Q: What are the starting sequences, and how does the binder sit?

The target is a LuxR C-terminal-related transcriptional regulator from an unclassified Mesorhizobium, possibly just one domain of it: MQGQLRTLYRLTPTEAAVATTIARGEGLQAVADELGISLTTARTHLQHVFEKTETRRQAGLVRLIAASGVYERQ

The starting design is a 79-residue minibinder: SMKGLSKKERRKAALNNFFNATADGPPDPELNKLLAKLEKAKSAKAKLKVAKTKKFRKLVRPKSKEAREATKELIKALQ

The predicted pose of the binder on its target:
């Protein structure tokens, strides 16, 4: 999942990890805990993911990632 | 529920909920700067001072009903 996200959207490794964690529904505190960063920093990375994926909301990001997985099964 | 949580735990939960509720939308450098200041503030009183500014309210109010509710809960938890 992270490798595919990086290739498709040119995410940094940190941004791909953020996107993956959010896609699992775990929220910003889980991101902060897993990466050892502040909530503010985690939120900033998420907003960069929004820019690069052209999404505006966490729910939209989750749907985008789910749709990408569906296409891969073809 | 927050029932049985310490005051510190309730404040942490309210901060987390607020950061999540305001994360949607395009990058907002001014709000991000205020949120960094709020997170770094060492006391509930100092955090409350940031959260009650007119600038803070103006940046949060238009984002969503969820963001507005999360802001009210944060202010309540900091008092």
């Amino acid at each position: 999942m992270q490798g595919q996200l990086r290739t498709l959207y040119r995410l940094t490794p940190t941004e791909a990890a953020v996107a993956t964690t959010i896609a699992r529904g775990e929220g910003l505190q889980a991101v902060a805990d897993e990466l050892g960063i502040s909530l503010t920093t985690a939120r900033t990375h998420l907003q960069h993911v929004f820019e690069k994926t052209e999404t505006r909301r966490q729910a939209g990001l989750v749907r985008l990632i789910a749709a990408s997985g569906v296409y891969e099964r073809q | 529920s927050m029932k049985g949580l310490s005051k510190k735990e309730r404040r942490k939960a309210a901060l987390n909920n607020f950061f999540n509720a305001t994360a949607d939308g395009p990058p907002d450098p001014e709000l991000n700067k205020l949120l960094a200041k709020l997170e770094k503030a060492k006391s509930a009183k100092a955090k409350l001072k940031v959260a009650k500014t007119k600038k803070f309210r103006k940046l949060v109010r238009p984002k969503s009903k969820e963001a507005r509710e999360a802001t009210k809960e944060l202010i309540k938890a900091l008092q």

A: All structures and outcomes here are computed, not measured, so real binding may differ. The binder uses its first two helices and the loop between them. In helix 1, N16, F19 and N20 meet target Q29, L39, T40 and L28. The loop runs past target Q47 and R56 to Q58. Binder T22, A23, N32 and L35 surround target R43, while binder E39 hydrogen-bonds to target L39 and T40.

Q: What does F18→L + G25→A do to the binder?

A: The modelled interaction gets stronger, and this variant becomes the current lead. Position 18 makes no lasting target contact either way. In the loop, G25's backbone hydrogen bond with target R56 gives way to a faint touch of A25 on target Q47. Binder K12 gains a salt bridge with target D33, and F19's backbone bonds to target R43. Neither swap can be credited alone.

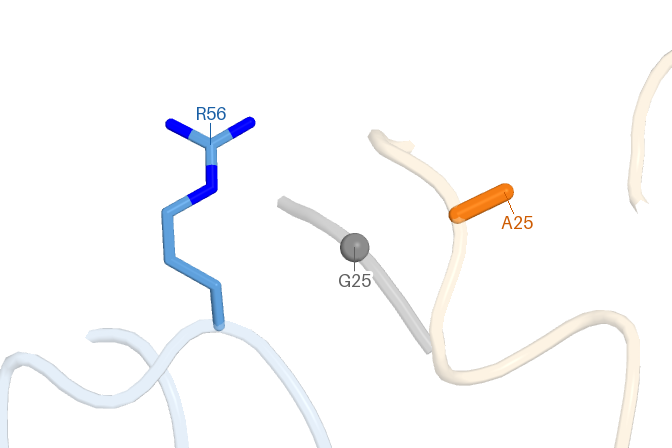
G25→A near target R56, with the old side chain gray, the new one orange and target residues blue. The close-ups each come from a single predicted structure, whose polar contacts are dashed; the text follows the consensus of the predictions, so the two can differ.

Q: And N20→M, in helix 1?

A: This strengthens the modelled interaction and is carried forward. In the current lead, N20 hydrogen-bonds to target Q58, whereas methionine packs against target I22, L28, L46 and Q58. A flexible, nonpolar chain probably suits that largely hydrophobic patch better than a short amide, even though binder K12 loses its salt bridge.

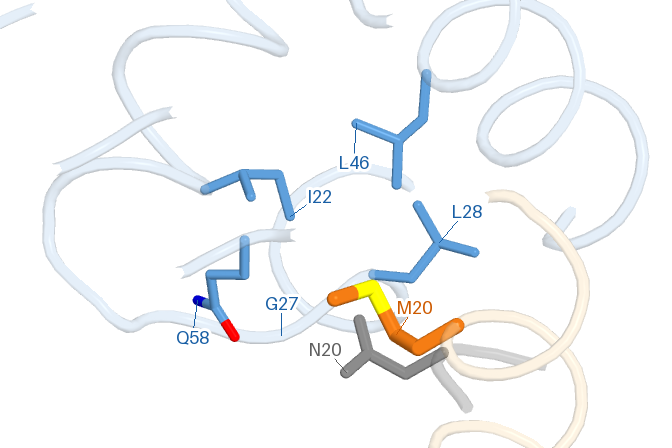
N20→M among target I22, L28, L46 and Q58.

Q: What about N32→T, in helix 2?

A: The modelled interaction gets much weaker. N32 hydrogen-bonds to target R43, but threonine makes no steady contact. The binder shifts position, and its D24 leaves target R56. Threonine is polar too, but its hydroxyl sits closer to the backbone and may lack the amide's reach.

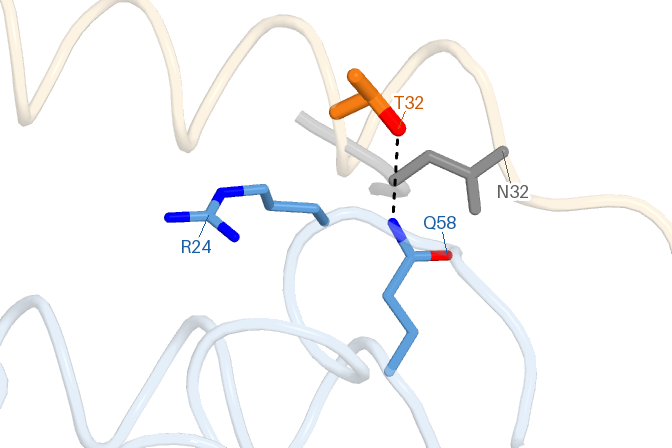
N32→T with target R24 and Q58, the old binder overlaid on the new pose.

Q: How does A13→V + L35→I + K72→R fare?

A: It gives a weaker modelled interaction. Positions 13 and 72 stay clear of the target, and isoleucine at 35, in helix 2, rests on target R43 as leucine does. Binder N16 stops packing on target Q29, but this variant cannot show which swap is responsible.

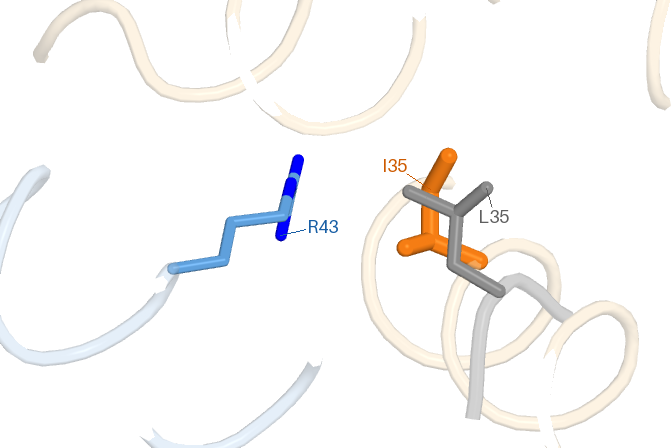
L35→I beside target R43.

Q: What happens with A23→P + D24→E + A36→G?

A: The modelled interaction weakens sharply, with no reliable placement of the binder. In the current lead, A23 lies against target R43 and L46, D24 packs on target F50, R56 and R57 and forms a salt bridge with R57, and A36 grazes target T40. Proline and glycine can disrupt helices, and glutamate carries its charge farther out, so any of them could contribute.

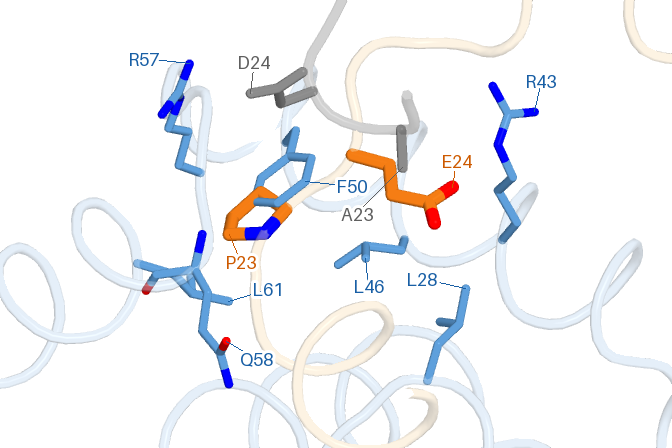
A23→P and D24→E overlaid on the earlier pose, near target R43, L46, F50 and R57.

Q: And L35→I alone?

A: The modelled interaction is weaker. Both side chains pack on target R43. Binder L15 picks up target L39, but N16 again loses its packing on target Q29, so this swap is enough to cause that loss. Isoleucine branches closer to the backbone and may subtly change how the helices sit.

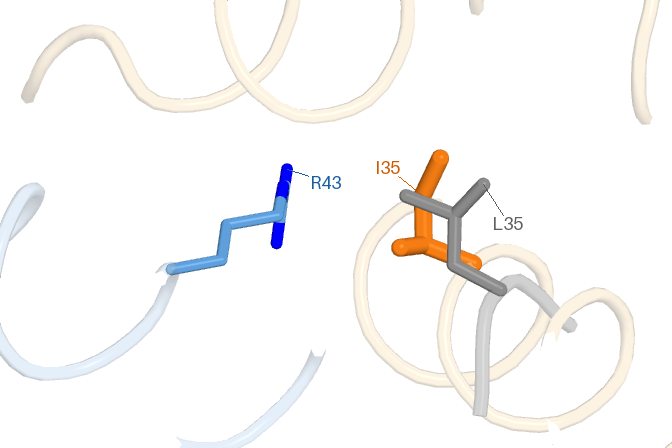
L35→I on its own, next to target R43.

Q: What does L35→Q do at the same position?

A: It makes the modelled interaction far weaker, and no convincing pose emerges. Leucine offers target R43 a nonpolar surface, which can support an arginine's hydrocarbon stem. A polar glutamine probably does that job poorly.

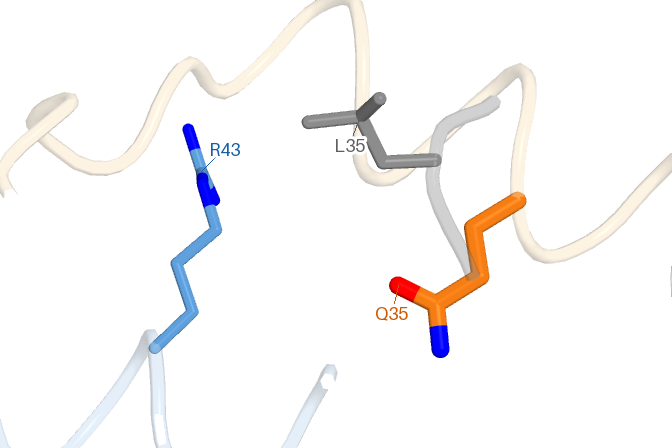
L35→Q overlaid on the earlier pose, beside target R43.

Q: How about N17→R, in helix 1?

A: The modelled interaction is essentially unchanged, so the current lead stays. Neither residue holds a contact with the target, leaving the added charge without a partner there. Binder L15 gains packing on target L39, to no evident benefit.

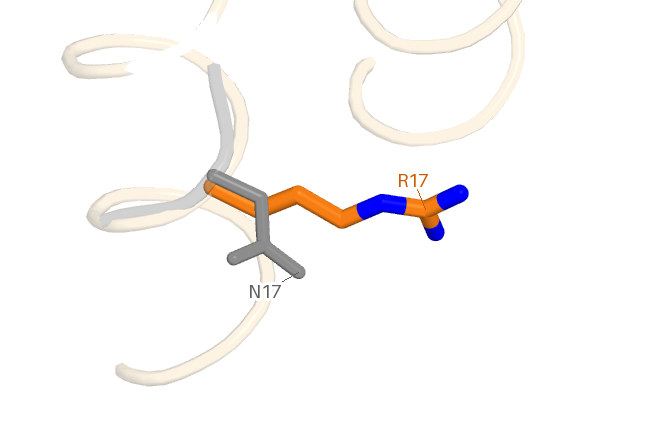
N17→R, with no target residue close enough to draw.

Q: What comes of F19→Y, also in helix 1?

A: A weaker modelled interaction. Tyrosine keeps phenylalanine's packing on target L39, T40 and R43 and the backbone bond to R43, while binder D24 loses touch with target R56. The extra hydroxyl finds no hydrogen bond on the target, so it may cost something to accommodate.

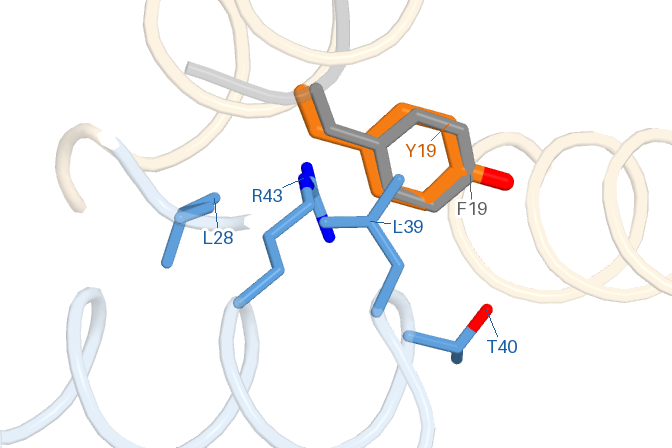
F19→Y among target L28, L39, T40 and R43.

Q: And N32→T + L35→I together?

A: The modelled interaction gets weaker, though less so than with N32→T alone. I35 still packs on target R43, but T32 only brushes R43 and Q47 in place of N32's hydrogen bond. Binder A25 gains target F50, while M20 loses target L46 and D24 loses target R56. The contacts do not explain the milder drop.

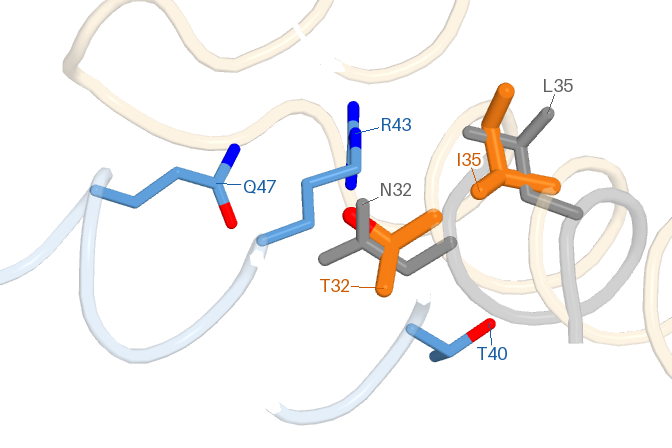
N32→T and L35→I near target T40, R43 and Q47.

Q: What about K8→A + L35→I + L74→F?

A: The modelled interaction gets stronger, and all three swaps enter the current lead. Positions 8 and 74 have no steady target contact before or after, and I35 keeps leucine's packing on target R43. Binder A25 now packs on target R56 and pairs with it backbone to backbone, and L15 meets target L39. Binder A23 loses target L46, and D24 loses R56.

Since L35→I alone is unfavorable, the gain presumably depends on one or both of the other swaps, perhaps through an effect on the binder's own fold.

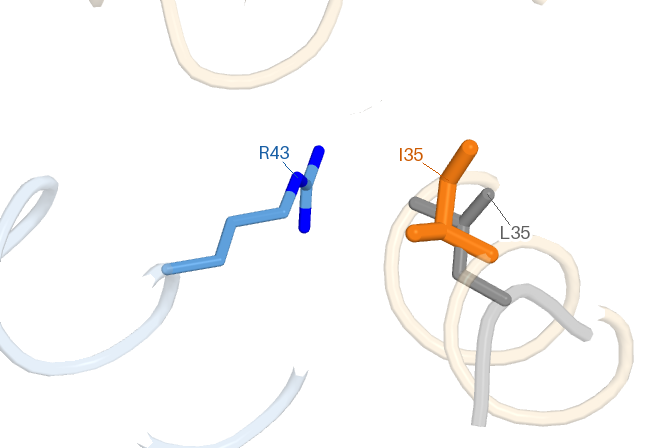
L35→I in this combination, against target R43.

Q: How does N32→T behave in this background?

A: It weakens the modelled interaction. N32 now hydrogen-bonds to both target R43 and Q47, and threonine merely skims them. Binder A23 also loses its backbone bond to Q47. An amide can both donate and accept hydrogen bonds at some distance from the helix, which seems to suit this pair.

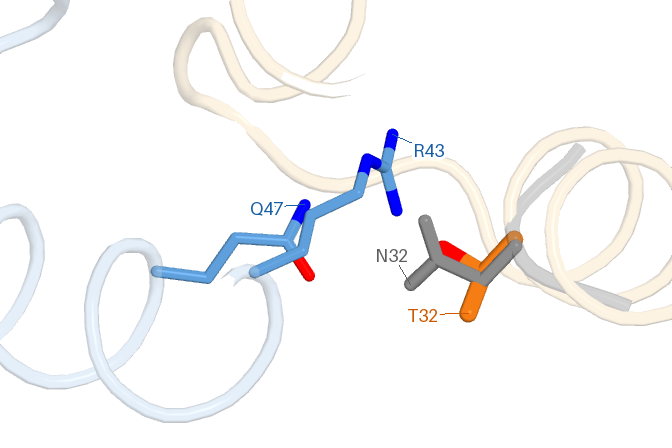
N32→T near target R43 and Q47.

Q: What do the loop swaps A25→S + P27→L do?

A: They leave the modelled interaction weaker. A25 packs on target R56 and bonds to it through the backbone, whereas serine only grazes target E51 and R56. Leucine packs on target Q47 and E51, where proline just brushes Q47, and binder D24 gains a salt bridge with R56. However, binder M20 loses target Q58 and A23 loses its bond to Q47. Either swap may reshape the loop at the expense of its backbone bonds.

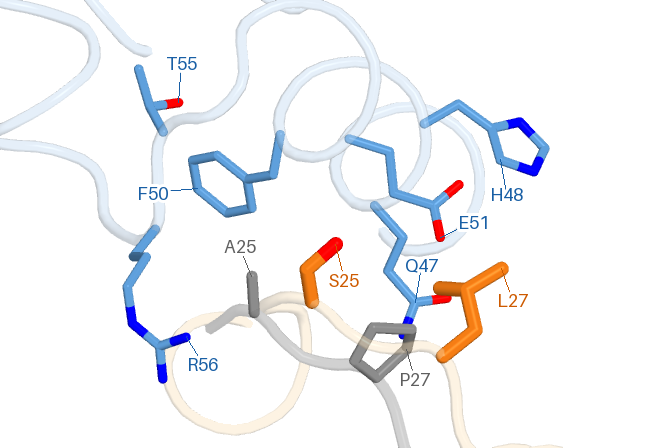
A25→S and P27→L near target Q47, E51 and R56.

Q: And M20→N + E39→D?

A: The modelled interaction becomes much weaker, without a trustworthy pose. The variant gives up M20, which fills the hydrophobic patch, and shortens binder E39, which bonds to the backbone of target L39 and T40 and to T40's side chain. Earlier designs dock with N20, so aspartate's shorter reach may contribute, but it is not tested alone.

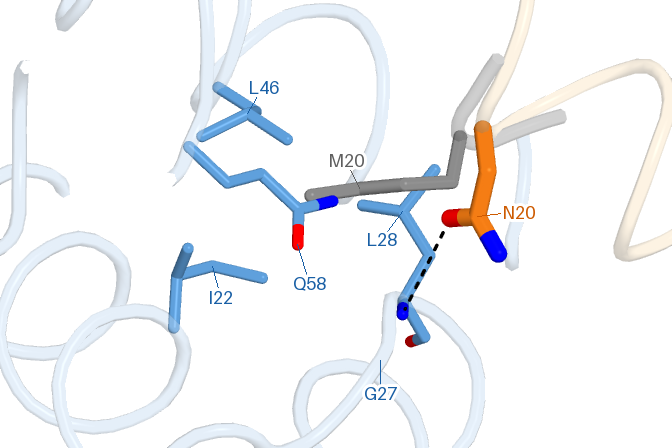
M20→N among target I22, L28, L46 and Q58.

Q: What is the result of A23→E + N32→F + E39→K?

A: A far weaker modelled interaction, with the binder's position uncertain. Glutamate adds bulk and charge where A23 sits against target R43. Phenylalanine cannot make N32's hydrogen bonds, and lysine cannot accept bonds from the target backbone as E39 can. Their separate costs are unknown.

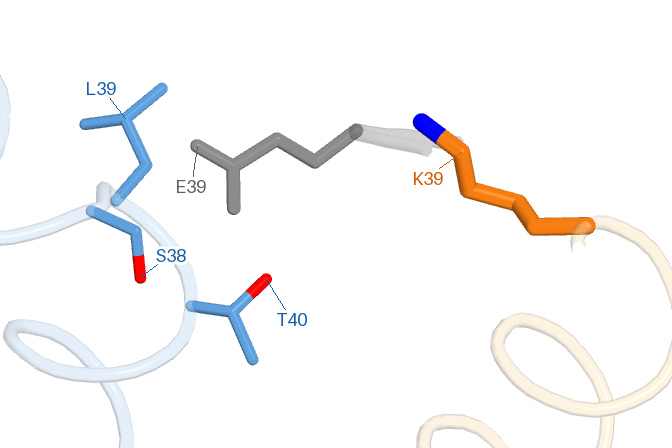
E39→K overlaid on the earlier pose, near target S38, L39 and T40.

Q: How about L15→Y + T22→S + P27→G?

A: The modelled interaction gets much weaker, and no dependable pose is found. In the current lead, L15 packs on target L39, T22 bonds to target R43 through backbone and side chain, and P27 lightly touches target Q47. Serine keeps the hydroxyl, but tyrosine is bulkier and glycine loosens the loop. The cause is not isolated.

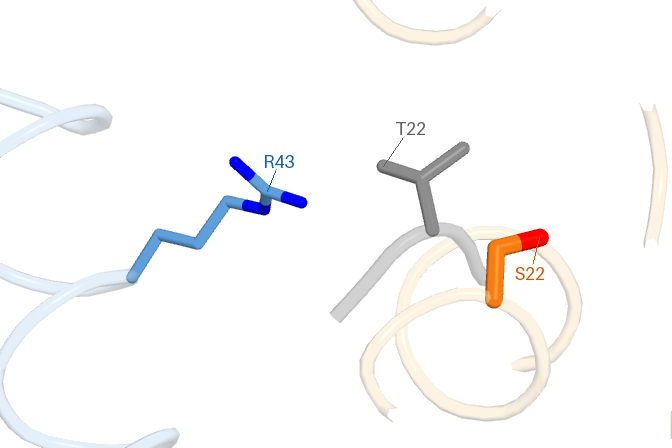
T22→S beside target R43.

Q: What does A13→V + A21→V + D28→N do?

A: It makes the modelled interaction stronger, and the variant takes over as the current lead. None of these positions, two in helix 1 and one in the loop, steadily touches the target before or after. Binder A23 even loses its backbone bond to target Q47, so the contacts leave the gain unexplained.

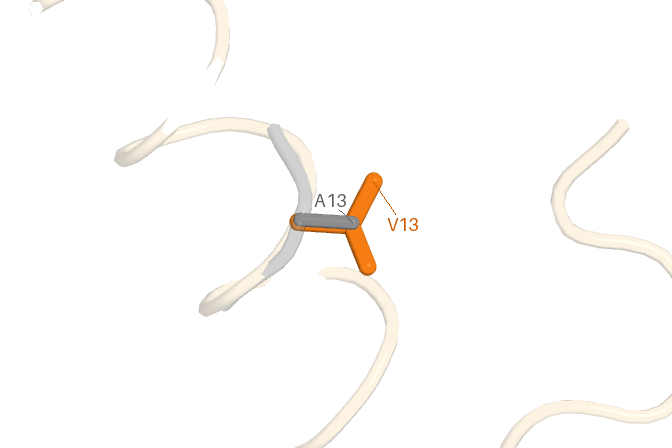
A13→V, with no target residue near enough to show.

Q: And T22→D + A25→G + N32→T?

A: The modelled interaction is greatly weakened, and the binder cannot be placed with confidence. The swaps alter T22 and N32, which both bond to target R43, and A25, which holds target R56. Aspartate might be expected to attract arginine, but it does not rescue this combination. N32→T is unfavorable alone in earlier backgrounds, so T22→D cannot be judged separately.

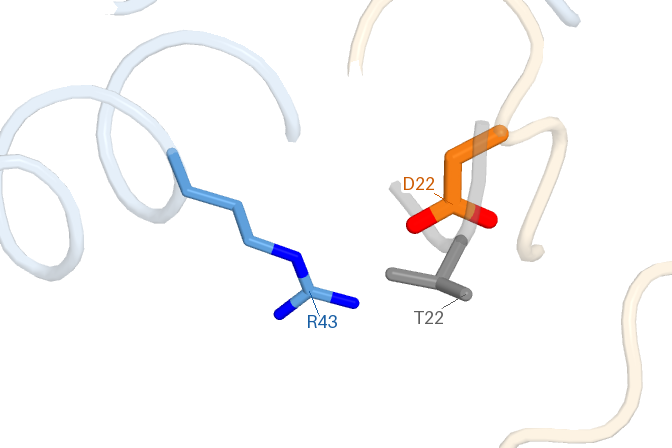
T22→D overlaid on the earlier pose, beside target R43.

Q: What about P62→K, in helix 4?

A: The modelled interaction gets stronger, and the swap is kept. Neither residue has a lasting target contact. Replacing proline may make that helix more regular, but the interface contacts offer no explanation.

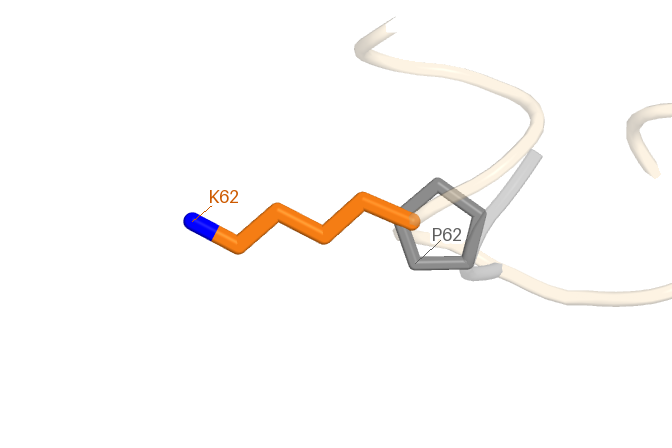
P62→K, with no target residue within drawing range.

Q: Which design is best overall?

A: That last variant, which has a confidently predicted interface and a much stronger modelled interaction than the start. It carries K8→A + A13→V + F18→L + N20→M + A21→V + G25→A + D28→N + L35→I + P62→K + L74→F.

Its sequence is: SMKGLSKAERRKVALNNLFMVTADAPPNPELNKLIAKLEKAKSAKAKLKVAKTKKFRKLVRKKSKEAREATKEFIKALQ

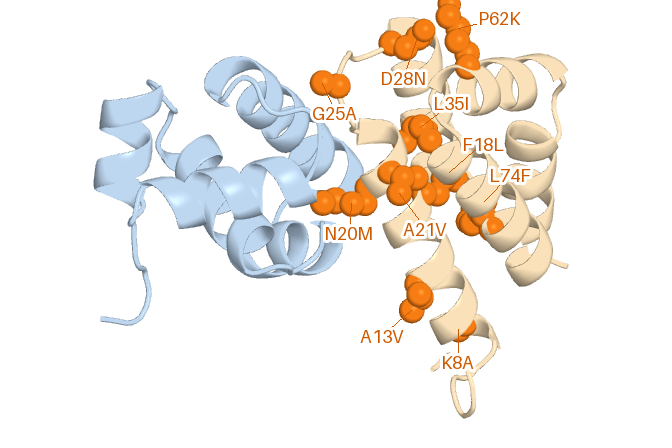
The final complex, with the target pale blue, the binder pale orange and side chains that differ from the start as orange spheres.

Q: So what does this target want from a binder?

A: The predictions favor surrounding target R43 with hydrogen bonds from binder T22, N32 and the F19 backbone, and with nonpolar packing from F19, A23 and position 35. Leucine or isoleucine can serve at 35, depending on the background. They also favor methionine at 20 against target L28 and L46, and an amide at 32 that reaches target Q47 as well.

Around that center, the best design keeps binder L15 and F19 on target L39, K12 and N16 on target Q29, and E39 bonded to target L39 and T40. In the loop, binder D24 rests on target R57 and A25 holds target R56 through its backbone, though these peripheral preferences are not tested by single swaps.

The predictions argue against threonine at 32, glutamine at 35 and tyrosine at 19. Less certainly, they discourage combinations that replace binder T22, A23 or E39, or that disturb the loop's backbone bonds to target R56.